# Substitutions in an antibody Fv modelled against a Eubacteriales serine kinase

The starting design was an antibody Fv positioned against a largely helical patch on a serine kinase from Eubacteriales, or possibly one domain of it.

Target sequence: MVKKTVKINTMQEADRFNKICSRFDCDMDLARGKYYVDAKSIMGIFSLDLSETLELVADTDEEEKIEKMFADFIQK

Starting design: VH: EVQLVESGGVLVKPGGSLKLSCAASGFTFSSYFMSWVRQTPEKRLEWVATIDPGGIKKYYTDDVKGRFTVSRDNARNNLFLQMSHLRSEDTGIYYCSRINDYGGFDFWGRGTTLTVSS VL: DIQMTQSPTSLSVSVGETVTITCRISENIFDLFAWYQQKEGKSPQLLVYAVDNLADGVPSRFSGSGSGTQYSLKINSLQSEDFGNYYCQHFIPNTSTFGGGTKVEIK

Modelled complex:
């Protein structure tokens, strides 16, 4: 299970984020507190408050791949 | 089975007000974005409004901003469109529609007809 | 504002012909493009969403394609039940536009 703090600034970035998620075979979620949405659902991502940071929760052990592919979204 | 049933369309004079309702069943209503779309007498489809699952994010086409309010009651599976300052250009068949995970409007009601005329 | 031009406005065709309907938009969209069929006296029905995904129950003779500013719906070997009106749509939550429609009718 890999967890990363991410920021998505625009609907265009949400689309790009969603497409990256769809390239993984594992469960991919975006969380805000105890709210989870399927990150492979573009409308699920649009339901979130994108003005805030979110947590990417990926059911995988490929942390380096996650860091590389989501580099543009990951908060330091 | 997904069902959407619109109601409340009537003949109204210009400047009037009206509330449309859409009763939803057969799916988890509170999980979906919902929209109102109208069809003009010329058969054009015009998006009117979209509301998020939580009923917080509301979006409107420019023509209706300040005049129309979309809302939902997730406990009773109802979608609403409150309209005021109605114009002849608002005449049409009003559909409620469900939006799937990828932006497709995958279920539509049968529509309710609004006529705005002197 | 996104402007959309759907063409042709109407088609007069015979059963078995192949039909292509095209929509051009003034700005790029991000893959939330859909096509709808509306038969006389009925509400619209989703055919294609996200550019090229067929909705459940839609026959494989329908296909969507496109990118950038131009998108198409193709009907291979048109059947008698395919006559009616067709609409394209781009959608994002804060704005959406439908094409002007294409009437497909019997020659």
């Amino acid at each position: 299970m890999v967890k990363k703090t991410v920021k998505i600034n625009t609907m265009q970035e949400a689309d790009r984020f969603n497409k990256i998620c769809s390239r993984f075979d594992c469960d991919m979620d975006l969380a805000r507190g105890k709210y989870y949405v399927d990150a492979k659902s573009i409308m699920g991502i649009f339901s979130l408050d994108l003005s805030e940071t979110l947590e990417l929760v990926a059911d995988t052990d490929e942390e380096e791949k996650i860091e590389k592919m989501f580099a543009d979204f990951i908060q330091k | 089975e997904v069902q959407l049933v619109e109601s409340g369309g009537v003949l109204v004079k210009p400047g009037g007000s009206l509330k449309l309702s859409c009763a939803a069943s057969g799916f988890t209503f509170s999980s979906y974005f919902m929209s109102w779309v109208r069809q003009t007498p010329e058969k054009r489809l015009e998006w009117v409004a979209t509301i998020d699952p939580g009923g917080i994010k509301k979006y409107y086409t420019d023509d209706v901003k300040g005049r129309f309010t979309v809302s939902r009651d997730n406990a009773r599976n109802n979608l609403f469109l409150q309209m005021s300052h109605l114009r002849s250009e608002d005449t049409g068949i009003y559909y409620c529609s469900r939006i799937n995970d990828y932006g497709g409007f995958d279920f539509w009601g049968r529509g309710t007809t609004l006529t705005v005329s002197s | 504002d996104i402007q959309m031009t759907q063409s042709p406005t109407s088609l007069s065709v015979s059963v078995g012909e192949t039909v292509t309907i095209t929509c051009r938009i003034s700005e790029n969209i991000f893959d939330l493009f859909a096509w709808y069929q509306q038969k006389e006296g009925k509400s619209p029905q989703l055919l294609v969403y996200a550019v090229d995904n067929l909705a459940d129950g839609v026959p494989s003779r329908f296909s969507g394609s496109g990118s950038g500013t131009q998108y198409s719906l193709k009907i291979n070997s048109l059947q008698s039940e395919d006559f009616g009106n067709y609409y394209c749509q781009h959608f994002i939550p804060n704005t959406s536009t439908f094409g002007g429609g294409t009437k497909v009718e019997i020659k």

Numbering is sequential along each chain. All structures and binding effects were computed, and none was measured.

Heavy-chain Phe33, Pro53 and Ile99 and light-chain Leu32, Phe91 and Pro93 gathered around target Met43, Phe46 and Ser47. Heavy-chain Asp101 and Lys57 hydrogen-bonded at either end of that helical stretch. Light-chain Phe30 lay against target Met11, Gln12 and Asp15, and light-chain Asp31 formed a salt bridge with target Lys19.

## 1. Light-chain Leu32→Lys

Leu32, in CDR-L1, rested against target Phe46. Lysine was strongly disfavored by the calculation, and the starting design remained the running best. No reliable binding arrangement emerged, plausibly because a charge is costly beside this hydrophobic surface.

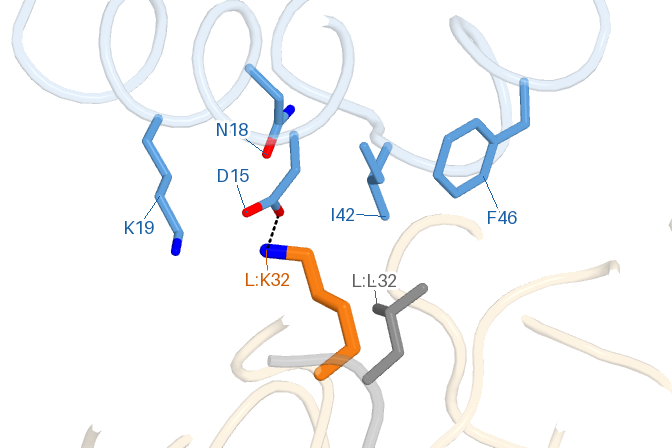
Light-chain Leu32→Lys near target Ile42 and Phe46, with the old side chain gray, the new one orange and target residues blue. The close-ups each come from a single predicted structure, whose polar contacts are dashed; the text counts only contacts that most of the models share.

## 2. Heavy-chain Phe33→Trp

Phe33, in CDR-H1, contacted target Met43, Phe46 and Ser47. Tryptophan was predicted to boost binding and was carried forward. It kept those contacts and hydrogen-bonded to the Met43 backbone, although heavy-chain Pro53 eased away from Ser47. The indole probably helped by combining aromatic packing with a donor that phenylalanine lacks.

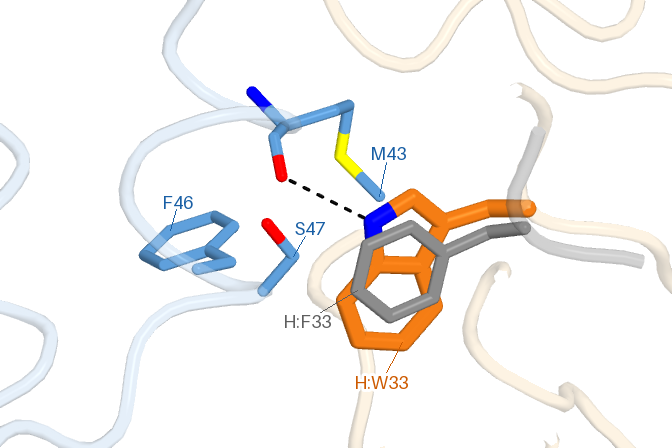
Heavy-chain Phe33→Trp with target Met43, Phe46 and Ser47.

## 3. Light-chain Phe30→Ile

Phe30, in CDR-L1, lay on target Met11, Gln12 and Asp15. Predicted affinity was higher with isoleucine, and this design became the running best. Ile30 exchanged Met11 for Phe46, while light-chain Ile92 reached Met11, and light-chain Leu32 and heavy-chain Tyr102 met target Ile42. The smaller side chain may have let neighboring loops settle closer.

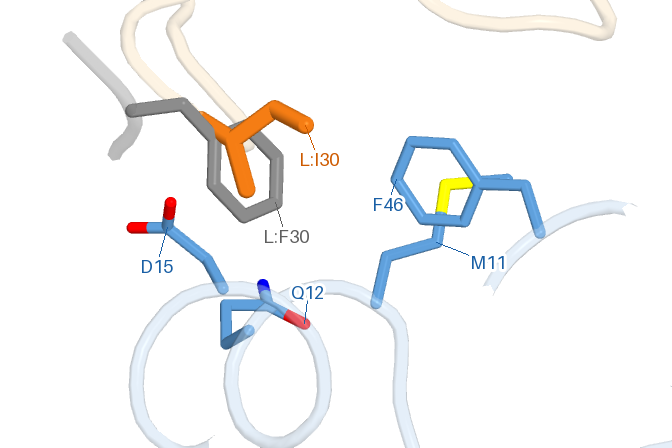
Light-chain Phe30→Ile with target Met11, Gln12, Asp15 and Phe46.

## 4. Heavy-chain Pro53→Phe

Pro53, in CDR-H2, now only grazed target Ser47. Phenylalanine left predicted binding essentially unchanged and was not retained. Its ring covered target Gly44 and Ser47, but that extra packing apparently brought no net benefit.

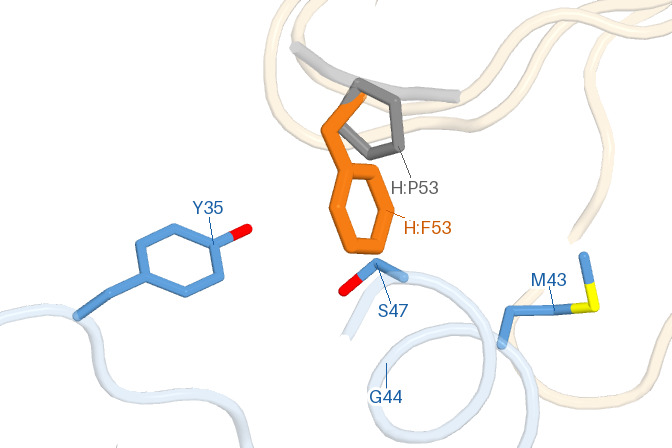
Heavy-chain Pro53→Phe with target Gly44 and Ser47.

## 5. Light-chain Pro93→Trp

Pro93, in CDR-L3, sat against target Met11 and Phe46. The substitution was computed to be highly unfavorable. Tryptophan kept these contacts and reached target Leu50, but the Fv shifted, bringing CDR-H2 onto target Tyr35. Heavy-chain Trp33 lost its Met43 hydrogen bond and Phe46 packing, and heavy-chain Lys57 lost its Phe46 bond. Proline's compact, rigid ring may have been holding the original arrangement.

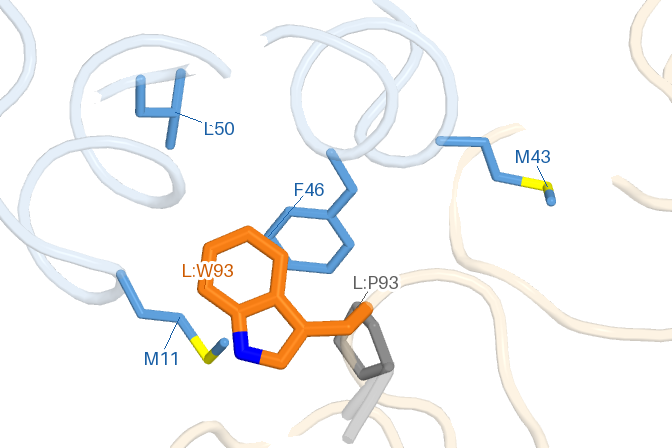
Light-chain Pro93→Trp with target Met11, Phe46 and Leu50.

## 6. Heavy-chain Asp101→Thr + light-chain Ile30→Asn

Asp101, in CDR-H3, hydrogen-bonded to target Ser41 and, backbone to backbone, to Ile42 and Met43. Ile30 touched target Gln12, Asp15 and Phe46. Together, the substitutions were predicted to diminish binding sharply. Thr101 lost the Ser41 and Ile42 bonds, and Asn30 touched only Asp15. Either loss could have mattered, and a regained salt bridge from light-chain Asp31 to target Lys19 did not compensate.

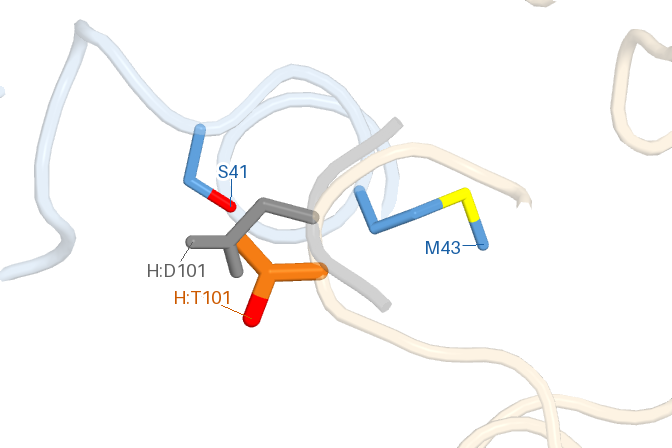
Heavy-chain Asp101→Thr with target Ser41 and Met43.

## 7. Light-chain Asn94→Ile

Asn94, in CDR-L3, made marginal contact with target Met11. The calculation showed no clear preference, so asparagine stayed. Isoleucine packed against Met11, but this contact seemed to contribute little.

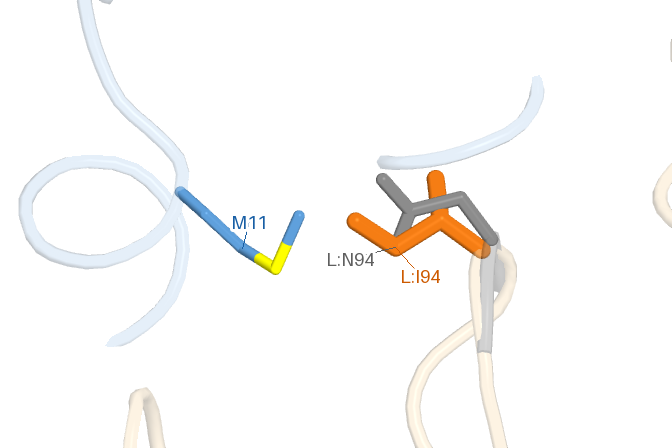
Light-chain Asn94→Ile with target Met11.

## 8. Heavy-chain Asp101→Asn + light-chain Phe91→Leu

Asp101 bonded to target Ser41, Ile42 and Met43, while Phe91, in CDR-L3, leaned on Met43. Predicted affinity was about the same, and the running best stood. The new residues preserved these interactions, suggesting that shape and hydrogen bonding mattered more than charge at position 101.

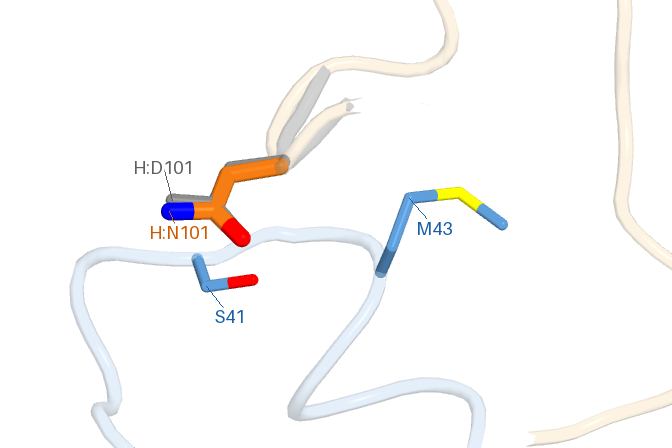
Heavy-chain Asp101→Asn with target Ser41 and Met43.

## 9. Heavy-chain Asp101→Arg + light-chain Pro93→Asp

Asp101 engaged target Ser41 through Met43, and Pro93 contacted target Met11 and Phe46. The pair was disfavored by the calculation. Arg101 formed a salt bridge with target Asp38 but lost the Ser41 and Met43 bonds. Asp93 left Phe46, and heavy-chain Trp33 and Lys57 suffered the same losses as in design 5. These probably outweighed the salt bridge, though neither substitution could be singled out.

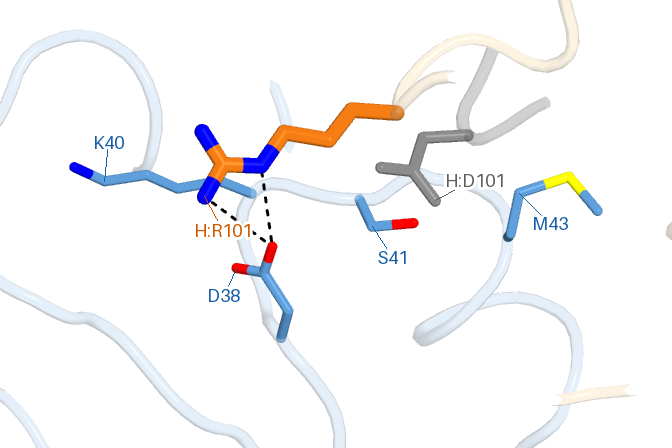
Heavy-chain Asp101→Arg with target Asp38, Lys40 and Ser41.

## 10. Light-chain Pro93→Met

Pro93 spanned target Met11 and Phe46. With methionine, predicted affinity was much lower. Met93 retained only Met11, and heavy-chain Trp33 and Lys57 again lost their bonds to Met43 and Phe46, respectively. Hydrophobicity alone seemed unable to replace proline's shape.

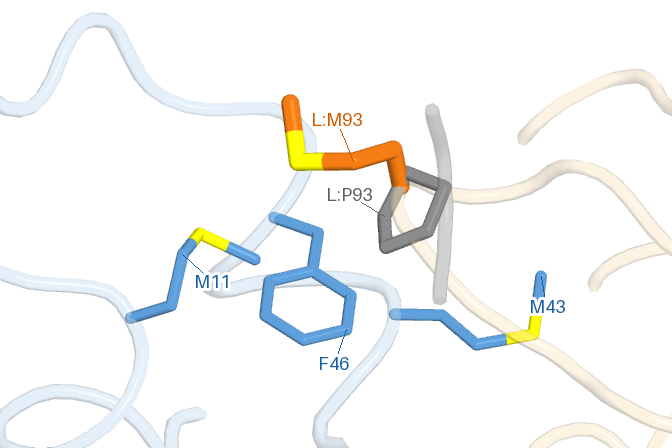
Light-chain Pro93→Met with target Met11, Met43 and Phe46.

## 11. Heavy-chain Lys57→Leu + light-chain Pro93→Tyr

Lys57, in CDR-H2, hydrogen-bonded to the backbone of target Phe46 and Leu48, while Pro93 touched target Met11 and Phe46. This combination was computed to be very unfavorable. The Fv moved, Leu57 merely brushed target Tyr35 and Ser47, and Tyr93 kept only Met11. Heavy-chain Trp33 and Asp101 also lost hydrogen bonds. Since replacing Pro93 alone had been costly, the effect of removing lysine's donor group remained uncertain.

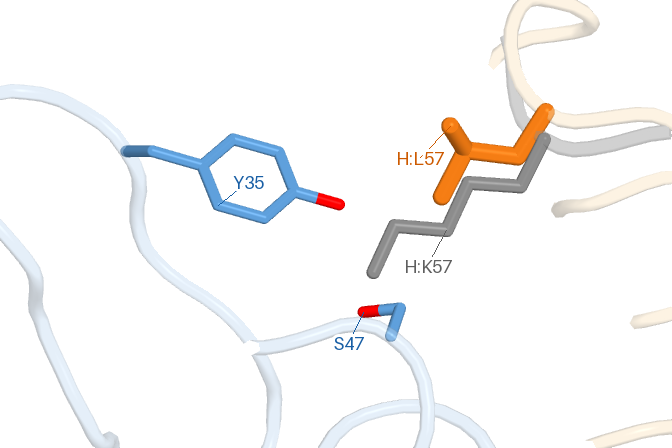
Heavy-chain Lys57→Leu with target Tyr35 and Ser47, the old binder overlaid on the new pose.

## 12. Heavy-chain Pro53→Tyr + light-chain Phe91→Ser

Pro53 scarcely reached target Ser47, and Phe91 rested on target Met43. The calculation favored the pair, which became the running best. Tyr53 covered target Gly44 and Ser47, as phenylalanine had, and also hydrogen-bonded to the Gly44 backbone. Ser91 made no consistent contact, but light-chain Pro93 now met Met43 and light-chain Ile30 reached target Met11. The added bond, the room freed at position 91, or both could explain the gain.

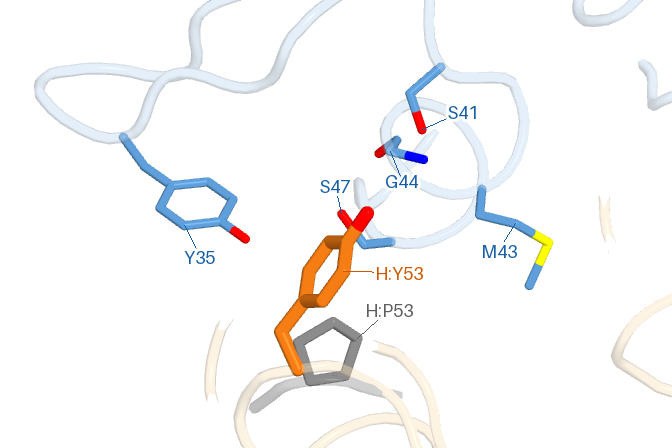
Heavy-chain Pro53→Tyr with target Gly44 and Ser47.

## 13. Light-chain Ile92→Leu + Asn94→Leu

In CDR-L3, Ile92 contacted target Met11, which Asn94 only skimmed. Predicted binding hardly moved, and neither substitution was kept. Both leucines lay against Met11, again suggesting that extra hydrophobic coverage there offered little.

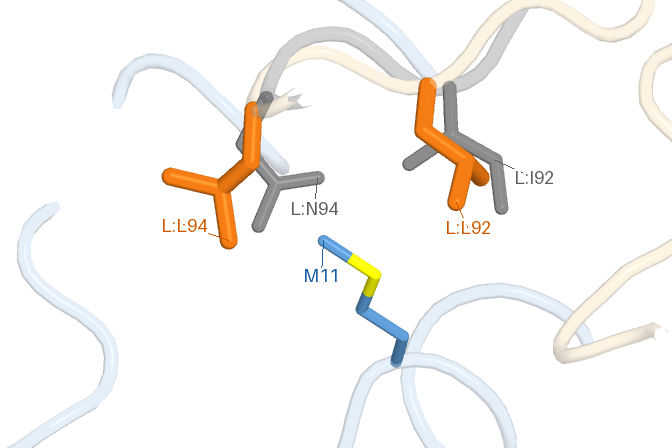
Light-chain Ile92→Leu + Asn94→Leu with target Met11.

## 14. Heavy-chain Asp101→Tyr

Asp101 hydrogen-bonded to target Ser41 and the Ile42 and Met43 backbone. Tyrosine was predicted to diminish binding. The backbone pairing survived, but the bond to Ser41 now came from the binder's backbone. A short polar side chain probably suited this serine better than a bulky ring.

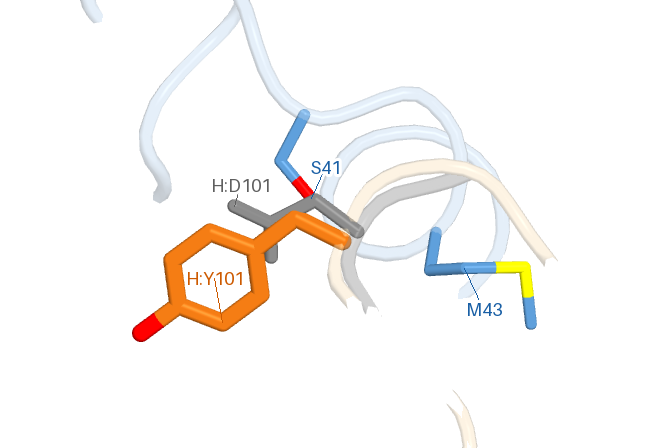
Heavy-chain Asp101→Tyr with target Ser41 and Met43.

## 15. Heavy-chain Tyr102→Val

Tyr102, in CDR-H3, by now hydrogen-bonded to the backbone of target Lys40. Valine was computed to be unfavorable. It touched target Ile42 instead, and heavy-chain Asp101 traded its side-chain bond to target Ser41 for a backbone one. Losing these polar interactions was the likely cost.

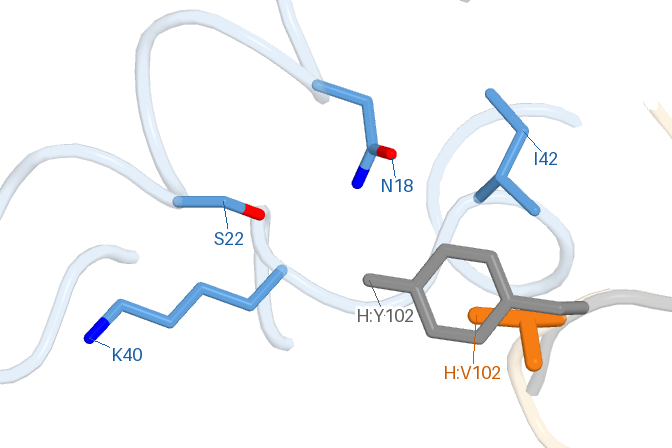
Heavy-chain Tyr102→Val with target Lys40 and Ile42.

## 16. Heavy-chain Tyr102→Phe + light-chain Ile30→Met

Tyr102 bonded to the target Lys40 backbone, and Ile30 contacted target Met11, Gln12, Asp15 and Phe46. Predicted affinity was lower, leaving the running best unchanged. Phe102, like valine, touched target Ile42 without the hydrogen bond. Met30 lost Gln12, and light-chain Ile92 left Met11. The result was consistent with a role for the tyrosine hydroxyl but did not isolate it.

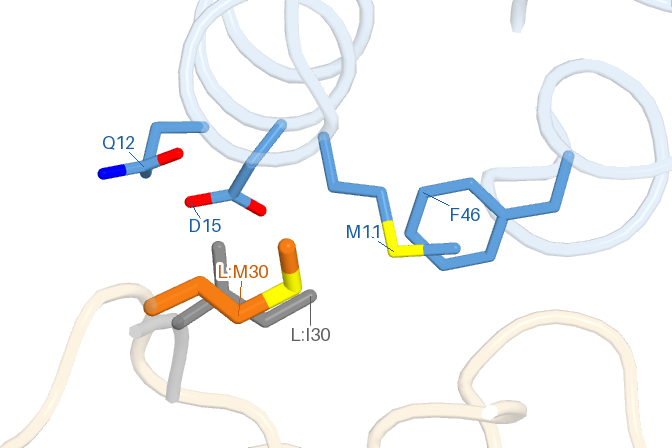
Light-chain Ile30→Met with target Met11, Gln12, Asp15 and Phe46.

## Final design and target preferences

Design 12 was the best overall, carrying heavy-chain Phe33→Trp + Pro53→Tyr and light-chain Phe30→Ile + Phe91→Ser. Its interface was modelled with confidence, and its predicted affinity was far higher than the starting design's.

Final sequence: VH: EVQLVESGGVLVKPGGSLKLSCAASGFTFSSYWMSWVRQTPEKRLEWVATIDYGGIKKYYTDDVKGRFTVSRDNARNNLFLQMSHLRSEDTGIYYCSRINDYGGFDFWGRGTTLTVSS VL: DIQMTQSPTSLSVSVGETVTITCRISENIIDLFAWYQQKEGKSPQLLVYAVDNLADGVPSRFSGSGSGTQYSLKINSLQSEDFGNYYCQHSIPNTSTFGGGTKVEIK

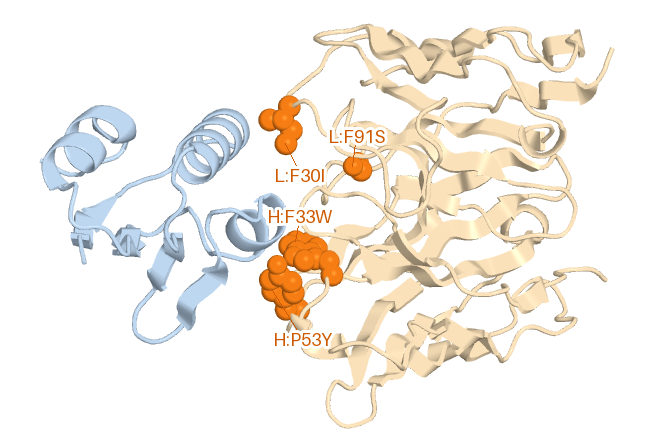
The final complex, with the target pale blue, the binder pale orange and side chains that differ from the start as orange spheres.

The predictions favored hydrophobic packing around target Ile42, Met43 and Phe46, combined with hydrogen bonds to the backbone from Lys40 to Leu48. On the heavy chain, this meant aromatics bearing a donor: Trp33 for Met43, Tyr102 for Lys40, and Tyr53 for Gly44, the last tested only alongside light-chain Ser91. Heavy-chain Lys57 supplied further backbone bonds, and target Ser41 appeared best served by a short polar residue, Asp or Asn, at heavy-chain position 101.

On the light chain, the predictions favored compact nonpolar residues: Ile30 against the Met11–Asp15 helix and Phe46, Leu32 against Ile42, and Pro93 against Met43 and Phe46. Position 91 did not need a large side chain, and hydrophobic residues at position 94 added little. The changes to avoid were lysine at light-chain 32, any tested replacement of light-chain Pro93, a bulky residue at heavy-chain 101, and loss of the hydroxyl-bearing ring at heavy-chain 102.